Biochemist: The surface in question belongs to an excisionase-family DNA binding domain-containing protein from Actinoplanes. An antibody Fv covers a helix end, the loop after it, part of a second helix and the neighboring tail. Numbering is sequential along each chain, and the sequences are as follows.
Target: MLCMTQVPPQETASKPELLTAKEAGEALGGVSDETVNRWARDGRIACITLPSGQRRFRREVIDAILAGNTAA
Starting binder, HC and LC: VH: QVQLVQSGAEVKKPGSSVKVSCKTSGGTISNMYINWVRQAPGQGPEWMGRVLLGYGETNYAQKFQGRITITADKSTSTAYMELSSLTSEDTAIYYCARMPGGLYLYGFDYWGQGTLVTVSS VL: QSVLTQPPSASGTPGQRVTISCSGSSSNIGSSEVNWYQHLPGTAPKLLMSSDNIRASGVPARFSGSKSGTSASLAISGLRSEDEADYYCASFDDSLDSWVFGGGTKLTVL

The two are predicted to dock like this:
Amino acid sequence: MLCMTQVPPQETASKPELLTAKEAGEALGGVSDETVNRWARDGRIACITLPSGQRRFRREVIDAILAGNTAA
Amino acid sequence: QVQLVQSGAEVKKPGSSVKVSCKTSGGTISNMYINWVRQAPGQGPEWMGRVLLGYGETNYAQKFQGRITITADKSTSTAYMELSSLTSEDTAIYYCARMPGGLYLYGFDYWGQGTLVTVSS
Amino acid sequence: QSVLTQPPSASGTPGQRVTISCSGSSSNIGSSEVNWYQHLPGTAPKLLMSSDNIRASGVPARFSGSKSGTSASLAISGLRSEDEADYYCASFDDSLDSWVFGGGTKLTVL
Repeated sequence: MLCMTQVPPQETASKPELLTAKEAGEALGGVSDETVNRWARDGRIACITLPSGQRRFRREVIDAILAGNTAA
Repeated sequence: QVQLVQSGAEVKKPGSSVKVSCKTSGGTISNMYINWVRQAPGQGPEWMGRVLLGYGETNYAQKFQGRITITADKSTSTAYMELSSLTSEDTAIYYCARMPGGLYLYGFDYWGQGTLVTVSS
Repeated sequence: QSVLTQPPSASGTPGQRVTISCSGSSSNIGSSEVNWYQHLPGTAPKLLMSSDNIRASGVPARFSGSKSGTSASLAISGLRSEDEADYYCASFDDSLDSWVFGGGTKLTVL
């Protein structure tokens, strides 16, 4: 995780929880990593893009989606 | 209610730069992309790029790479778009627009009022 | 030139059903969802259809969308004079890594 040190502390947990696309998809109820990556590409779900081009997802973002907090 | 308010109209000379602001209110900024879209007279809308308001990550359309800089000021919930090396072809209405950070609505659901940028001598 | 292709104009009479087509490619409509925007002169575009066929808040049920292959269609049934506007399709293009729009269709209600 080459860019992790730029992420502000989010909670009292030992490390901010960053999910892979697969882990994010599992948390979202079985969405494939391919679909999660497409949503991130489109700007539908916020992500961190690593220098490798791989994506990581903050737990707080996933939790907000599950709670419906972004439905206006 | 989410609201996006943009800075006022600008008249610019060729070769100069313009910086347009977009202040947001409402919504969760950690998961909100602010997108910049322009529309020149007689043309369809053209996506320029976006910034994740809470974290500052950007993506730019290839056409504008090298001329565009999009930034975010988290403390004021404001996004900025700066376009350099202006020509008359950059005359357009510039919009900021939100992509909601959820799965229920997909698309640019809230737009700023638009900022007319006129490039002429 | 717009990446997505729309007819430049369409027309109908009140009560009629009108469709507006949007043609793209495998890098955009063929691999991503399609949005539709209604644009009244002097205002910002308004999100009309999300995710191919989901209406945005406040959009009447007489608006519907569909997608097949690399093409999409917006249908307006029960046409009304207030539907007279410009209509744009949009999709994300994975080869350009960008949102792309159609050139717009001006709908006239006769």
What holds the starting design there?

Structural biologist: The HC does most of the work. HC Tyr33 and Leu52 pack on target Ala46, HC Leu103 packs on target Trp39 and Ile65, and the HC Arg50 side chain hydrogen-bonds to the target backbone at Arg41 and Asp42. HC Tyr55 packs on target Arg58 and hydrogen-bonds to target Glu60. On the LC, Glu33 and Asp94 form salt bridges with target Arg44 and Arg41. Structures and binding effects alike are computed here, not measured, so whether any design really binds is unknown. The starting design is the first current lead.

Biochemist: Take HC p.Ser30Gly in CDR-H1 with LC p.Glu33Phe in CDR-L1. For binding to the target, is this mutant an upgrade or a downgrade?

Structural biologist: A large downgrade, by prediction, so the lead stays. HC Ser30 only grazes target Ala46, Glu60 and Val61, whereas LC Glu33 pairs its negative charge with target Arg44. The mutant has no reliable modelled pose. A likely factor is that Phe, being uncharged, cannot replace that salt bridge.

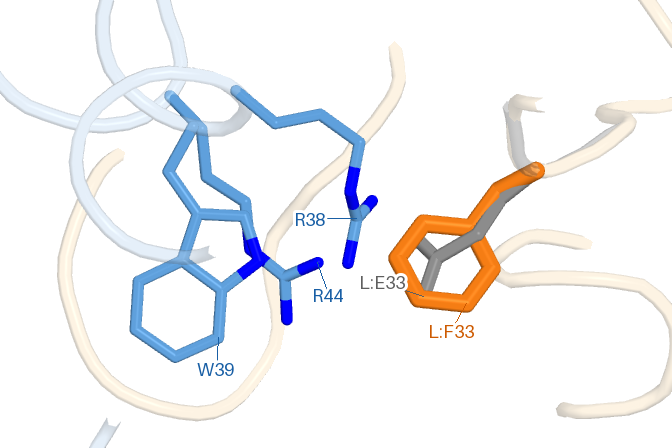
LC p.Glu33Phe laid onto the earlier design's pose, with the old side chain gray, the new one orange and target Arg38, Trp39 and Arg44 blue. Here and below, any dashes link polar atoms that lie close in one sampled model; the discussion ignores those that don't recur across predictions.

Biochemist: Next come HC p.Tyr104Trp in CDR-H3 and LC p.Ser51Gly in CDR-L2. Does the pair bring about stronger predicted binding than the current lead?

Structural biologist: No; predicted binding roughly matches the lead, which stays. HC Tyr104 has only a slight contact with target Ala71, while Trp104 packs on target Ile65. LC Ser51 loses a marginal contact with target Arg44, and LC Trp99 now packs on target Asp42. The contacts don't show why these gains bring no net benefit.

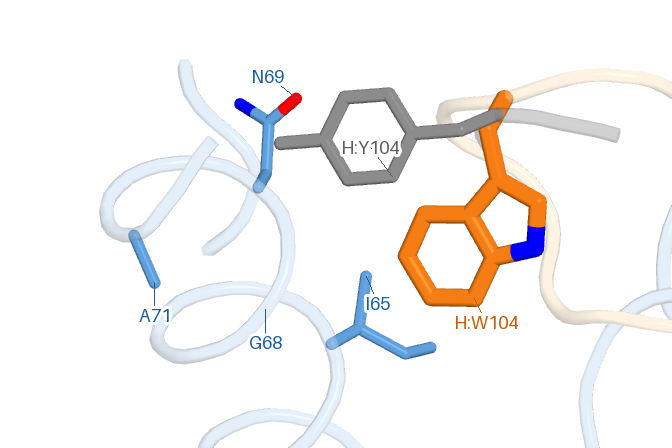
HC p.Tyr104Trp, with target Ile65, Gly68, Asn69 and Ala71.

Biochemist: Three HC replacements now: p.Tyr33Ser in CDR-H1, with p.Arg50Asn and p.Tyr55Glu in CDR-H2. Would this mutant lose grip on the target?

Structural biologist: Yes, its predicted grip loosens greatly, and the lead is unchanged. Tyr33 packs on target Gly43 and Ala46, Arg50 holds the target backbone at Arg41 and Asp42, and Tyr55 engages target Arg58 and Glu60. No dependable pose emerges for the mutant. One plausible contributor is repulsion between the new Glu55 and target Glu60, but the three effects can't be separated.

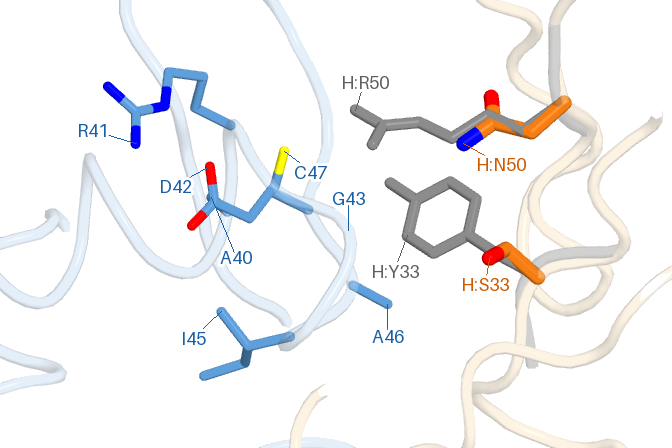
HC p.Arg50Asn and p.Tyr33Ser laid onto the earlier design's pose, with target residues Ala40 to Gly43 and Ile45 to Cys47.

Biochemist: Consider HC p.Asn31Phe in CDR-H1 and HC p.Leu52Phe in CDR-H2. Upgrade or downgrade?

Structural biologist: A predicted upgrade, and both replacements carry forward in the new current lead. Asn31 packs on target Val61 and its side chain hydrogen-bonds to the backbone of target Ala46. Phe31 gives up that bond but packs on target Glu60, Val61 and Ala64. Phe52 keeps Leu52's contact with target Ala46 and adds Val61. The larger nonpolar surfaces probably suit this patch, though the two changes are untested apart.

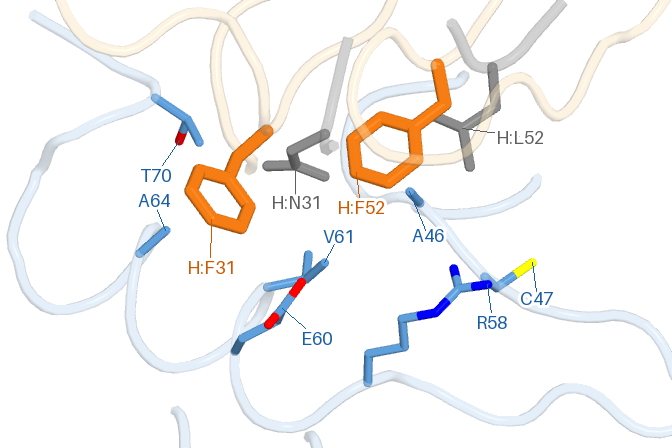
HC p.Asn31Phe and p.Leu52Phe, with target Ala46, Cys47, Arg58, Glu60, Val61, Ala64 and Thr70.

Biochemist: Now HC p.Phe31Leu in CDR-H1 with HC p.Leu103Gly in CDR-H3. Does that bring stronger predicted binding?

Structural biologist: No, predicted binding weakens, and the lead stays. Leu31 keeps target Ala64 but loses Glu60 and Val61. Gly103 gives up Leu103's packing on target Ile65 and merely skims Arg44. Two LC hydrogen bonds also vanish: Ser32 to target Arg41, and Trp99 to the backbone of target Asp42. Lost nonpolar surface is a reasonable explanation, without dividing the blame.

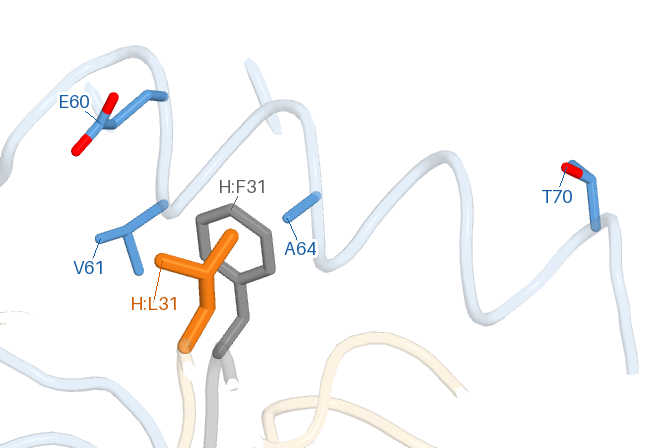
HC p.Phe31Leu, with target Glu60, Val61, Ala64 and Thr70.

Biochemist: The next HC trio is p.Met32Gly in CDR-H1, p.Phe52Asp in CDR-H2 and p.Met99Leu in CDR-H3. Would this mutant lose its grip?

Structural biologist: Yes, by a wide margin in the predictions, so the lead holds. Met32 lightly touches target Thr70, Phe52 packs on Ala46 and Val61, and Met99 packs on Arg44. The mutant's placement can't be trusted. Asp52 would set a charge against a nonpolar patch, which may contribute.

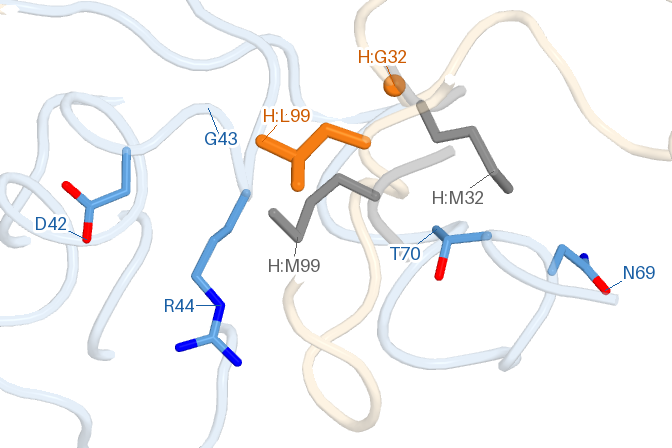
HC p.Met99Leu and p.Met32Gly, with target Asp42, Gly43, Arg44, Asn69 and Thr70.

Biochemist: What about HC p.Tyr55Ile in CDR-H2 plus HC p.Tyr104His in CDR-H3: upgrade or downgrade?

Structural biologist: A large predicted downgrade; neither replacement is kept. Tyr55 packs on target Arg58 and Glu60 and hydrogen-bonds to Glu60. Ile55 has no hydroxyl for such a bond and makes only faint contacts. His104 retains its backbone hydrogen bond to target Arg44 and trades Ala71 for Asn69. Elsewhere, HC Glu57 loses its salt bridge with target Arg58, and HC Leu103 loses Ile65.

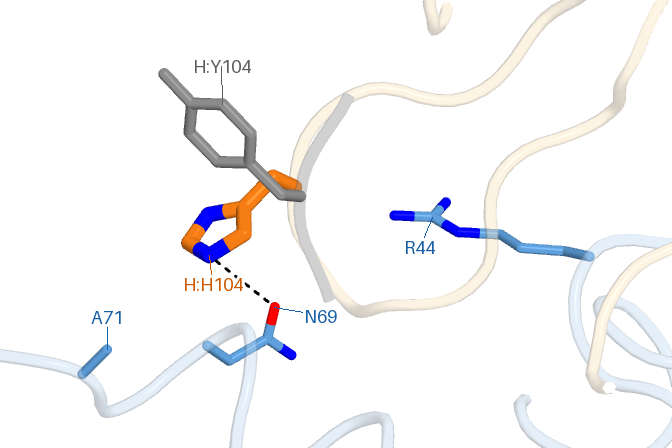
HC p.Tyr104His, with target Arg44, Asn69 and Ala71.

Biochemist: Try HC p.Gly54Asp in CDR-H2 and HC p.Met99Asn in CDR-H3. Is stronger predicted binding the result?

Structural biologist: Yes, predicted binding is stronger, and both replacements join the current lead. Position 54 has no steady target contact before or after. Residue 99 moves from target Arg44 to Gly43. HC Ser30 gains a backbone-to-backbone bond with target Ala71, and HC Tyr33 reaches the backbone of Cys47. HC Arg50 swaps the backbone of Asp42 for that of Ala40, while HC Gly102 and Tyr104 lose backbone bonds to Arg44. This mixed exchange doesn't clearly explain the gain.

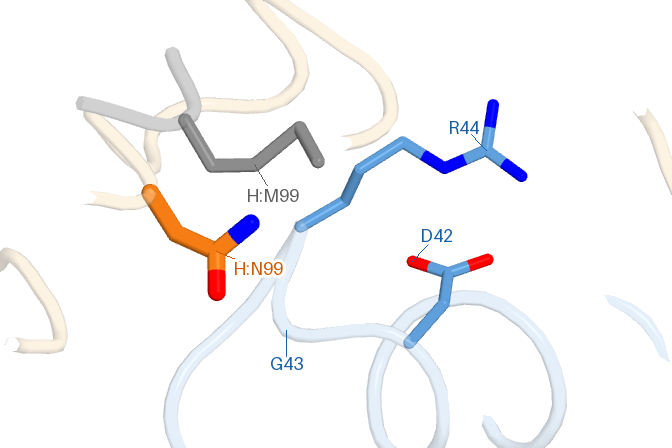
HC p.Met99Asn, with target Asp42, Gly43 and Arg44.

Biochemist: HC p.Thr28Val in CDR-H1 is paired with HC p.Pro100Gly in CDR-H3. Does this mutant lose grip?

Structural biologist: Yes, heavily, by prediction, so the lead remains. Thr28 and Pro100 both pack on target Ala71; Val28 only brushes Asn69 and Ala71, and Gly100 has no steady contact. The modelled pose shifts, and HC Ser30 loses its bond to Ala71. Gly100's missing side chain may matter, but the pair doesn't isolate it.

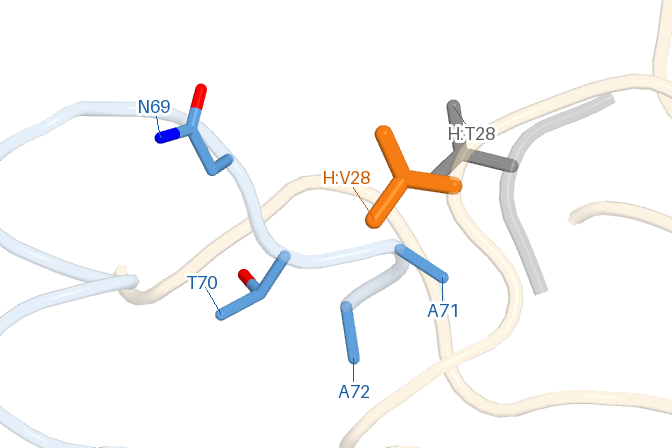
HC p.Thr28Val, with target Asn69, Thr70, Ala71 and Ala72.

Biochemist: HC p.Gly101Leu in CDR-H3 comes with LC p.Asn53Asp in CDR-L2. Upgrade or downgrade?

Structural biologist: Neither; the prediction is a sideways move, and the lead stays. Gly101 hardly meets the target, whereas Leu101 packs on target Arg44, Ile45, Ala46, Ile65 and Thr70, with a backbone hydrogen bond to Thr70. LC residue 53 has no steady contact either way. Losses elsewhere, including HC Tyr33's bond to the backbone of Cys47, may offset the new packing.

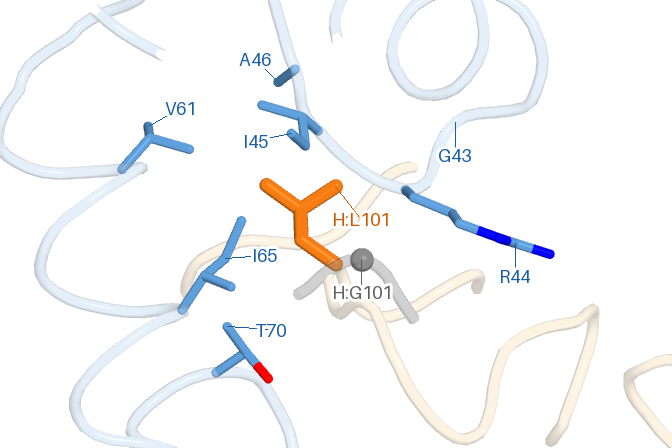
HC p.Gly101Leu, with target Gly43, Arg44, Ile45, Ala46, Val61, Ile65 and Thr70.

Biochemist: Two more CDR-H3 replacements, HC p.Leu103Gln and HC p.Tyr106Ser. Stronger predicted binding than the current lead?

Structural biologist: No, it is predicted to be weaker, and the lead stands. Leu103 packs on target Trp39, Arg44, Ile45 and Ile65; Gln103 has no steady contact. Ser106 keeps Arg44 but drops Asp42. Polar Gln is probably a poor match for the nonpolar pocket Leu103 occupies, though Ser106 may also contribute.

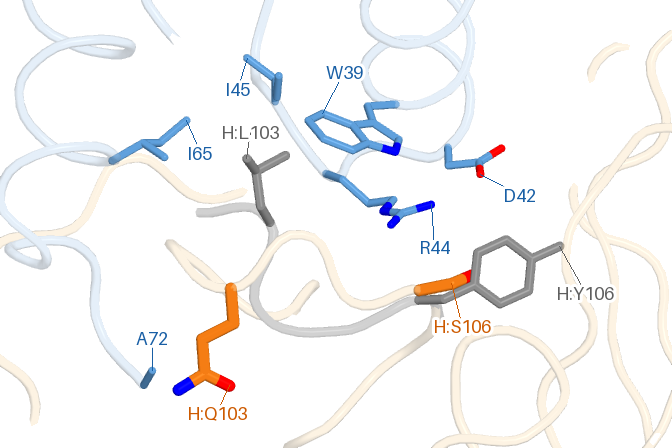
HC p.Leu103Gln and p.Tyr106Ser, with target Trp39, Asp42, Arg44, Ile45, Ile65 and Ala72.

Biochemist: Combine HC p.Thr28Val in CDR-H1, HC p.Gly101Leu in CDR-H3 and LC p.Asp52Asn in CDR-L2. Would the mutant's grip loosen?

Structural biologist: No, its predicted grip tightens, and all three replacements enter the new current lead. Val28 packs on target Thr70 and Ala71, and Leu101 again packs on Arg44, Ile45, Ala46 and Ile65. HC Phe31 also gains Thr70. LC residue 52 has no steady contact before or after. Added nonpolar contact may help, but Leu101 is neutral beside LC Asp53, so the trio's gain can't be assigned to it.

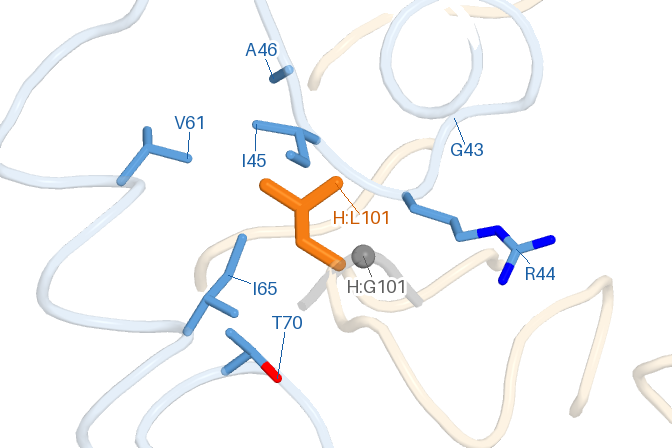
HC p.Gly101Leu, with target Gly43, Arg44, Ile45, Ala46, Val61, Ile65 and Thr70.

Biochemist: Next are HC p.Met32Asp in CDR-H1, p.Tyr55Phe in CDR-H2 and p.Tyr106Leu in CDR-H3. Upgrade or downgrade?

Structural biologist: A large downgrade in the predictions; the lead is unchanged. Met32 packs on target Ala71, Tyr55 packs on Arg58 and bonds to Glu60, and Tyr106 packs on Asp42 and Arg44. The mutant yields no credible pose. Phe55 lacks the hydroxyl needed for the Glu60 bond, one possible factor among three.

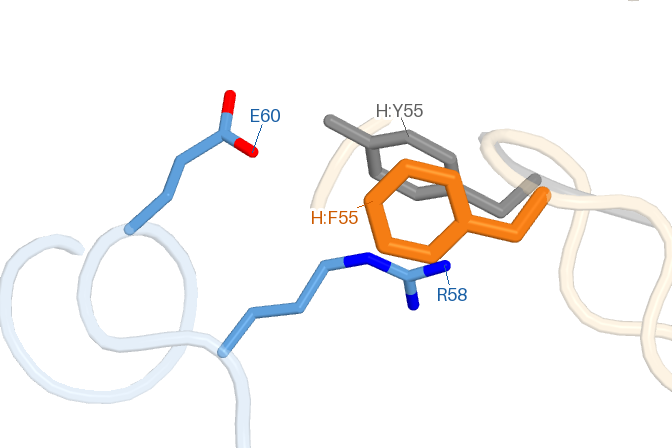
HC p.Tyr55Phe laid onto the earlier design's pose, with target Arg58 and Glu60.

Biochemist: Does HC p.Phe31Trp in CDR-H1, with HC p.Asn99Val and p.Leu103Ser in CDR-H3, bring stronger predicted binding?

Structural biologist: No, predicted binding is far weaker, and the lead stays. Phe31 packs on target Glu60, Val61, Ala64 and Thr70; Asn99 only skirts Asp42 and Gly43; Leu103 packs on Trp39, Ile45 and Ile65. The model gives no firm placement. Small, polar Ser103 would fill little of Leu103's nonpolar site, but Trp31 and Val99 can't be cleared.

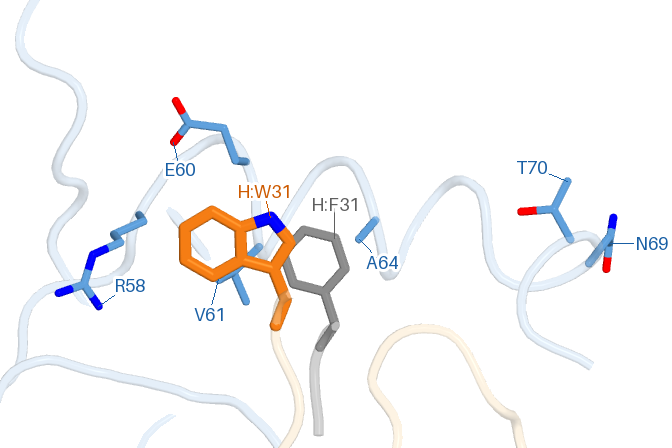
HC p.Phe31Trp, with target Arg58, Glu60, Val61, Ala64, Asn69 and Thr70.

Biochemist: HC p.Pro100Gly returns, now with HC p.Tyr104Phe, both in CDR-H3. Does the grip loosen?

Structural biologist: Yes, predicted binding is weaker, and neither replacement is adopted. Pro100 packs on target Ala71, while Gly100 scarcely meets it. Residue 104 has no steady contact either way. HC Arg98 gains packing on Ala71, but HC Phe31 loses Thr70. Gly100's smaller surface is a likely contributor.

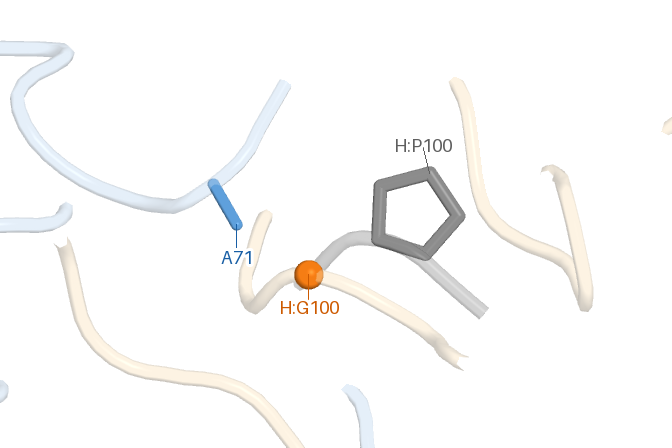
HC p.Pro100Gly, with target Ala71.

Biochemist: HC p.Val28Thr in CDR-H1 joins HC p.Gly107Pro in CDR-H3 and LC p.Phe92Trp in CDR-L3. Upgrade or downgrade?

Structural biologist: A large predicted downgrade, leaving the lead in place. Val28 packs on target Thr70 and Ala71, but Thr28 has no steady contact. Pro107 newly packs on Arg44, while HC Tyr106 loses both Asp42 and Arg44. LC Trp92 keeps Phe92's contact with Arg41 but not Asp42. Pro107's rigidity may disturb the loop, though that is uncertain.

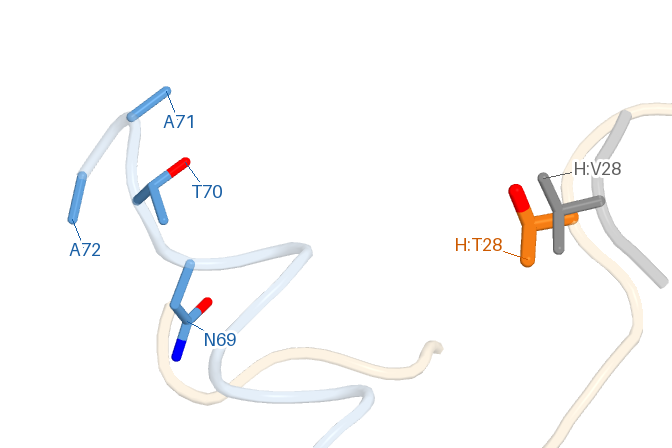
HC p.Val28Thr, with target Asn69, Thr70, Ala71 and Ala72.

Biochemist: Now HC p.Phe108Ile in CDR-H3 and LC p.Asn53Asp in CDR-L2. Is predicted binding stronger?

Structural biologist: No; it is about level with the current lead, which stays. Neither position has a steady target contact before or after, which fits the small effect. HC Leu103 does gain packing on target Leu28, without a clear benefit.

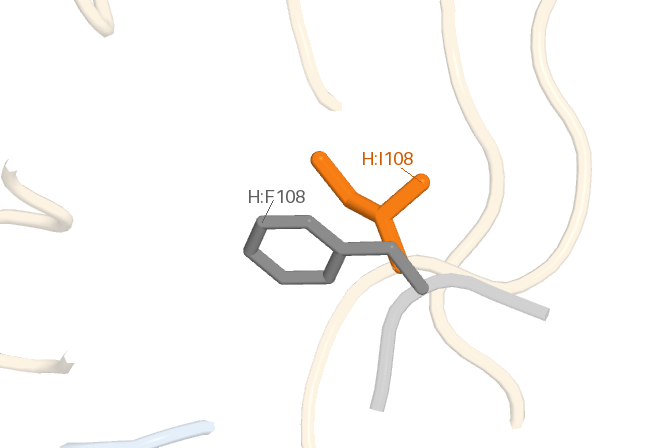
HC p.Phe108Ile, with no target residue close enough to be drawn.

Biochemist: HC p.Phe31Leu in CDR-H1 appears again, this time with LC p.Trp99Leu in CDR-L3. Would this mutant lose grip?

Structural biologist: Yes, its predicted grip loosens greatly, and the lead is retained. Leu31 keeps target Ala64 but loses Glu60, Val61 and Thr70. LC Trp99 packs on target Asp42; Leu99 has no steady contact. HC Met32 and Pro100 also lose Ala71. Both replacements remove aromatic surface, a plausible shared cause.

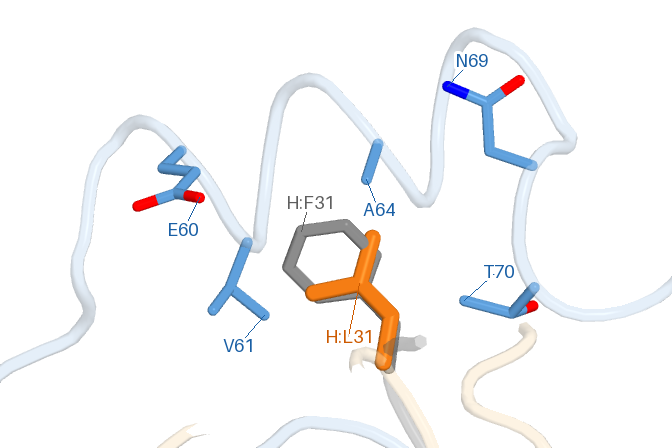
HC p.Phe31Leu, with target Glu60, Val61, Ala64, Asn69 and Thr70.

Biochemist: Which design stands as the overall best?

Structural biologist: The mutant that brings in HC Val28, HC Leu101 and LC Asn52, on top of HC Phe31, Phe52, Asp54 and Asn99. It is predicted to bind far better than the starting design.
Best design, HC and LC: VH: QVQLVQSGAEVKKPGSSVKVSCKTSGGVISFMYINWVRQAPGQGPEWMGRVFLDYGETNYAQKFQGRITITADKSTSTAYMELSSLTSEDTAIYYCARNPLGLYLYGFDYWGQGTLVTVSS VL: QSVLTQPPSASGTPGQRVTISCSGSSSNIGSSEVNWYQHLPGTAPKLLMSSNNIRASGVPARFSGSKSGTSASLAISGLRSEDEADYYCASFDDSLDSWVFGGGTKLTVL

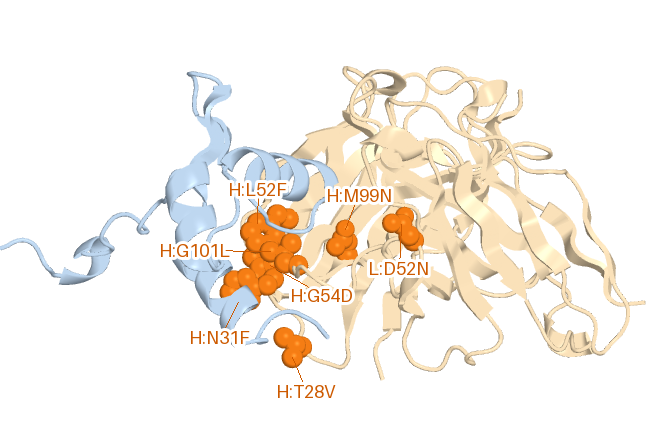
The whole final complex, with the target pale blue, the binder pale orange and the side chains that differ from the start shown as orange spheres.

Biochemist: What does this target want from a binder?

Structural biologist: The predictions favor nonpolar side chains where the HC meets the second helix and the tail. Phe suits HC31 and HC52; Leu31 appears only in weaker mutants, and Asp52 in a failed one. Leu is favored at HC103, since Gly, Gln and Ser all occur in losing combinations. Leu101 adds contact but is neutral in one pairing, and Pro100 looks preferable to Gly.

Polar and charged partners matter around that patch. The predictions favor keeping Tyr at HC33, HC55 and HC106, Arg at HC50, and an acid at LC33 facing target Arg44. LC Asp94 also pairs with target Arg41, though no mutant tests it. Phe92 and Trp99 look worth keeping on the LC. What to avoid is charge against the nonpolar patch, loss of the Tyr55 hydroxyl, and shrinking the side chains that fill the site. Most of these replacements are tested only in company, so each is a preference, not a proven rule.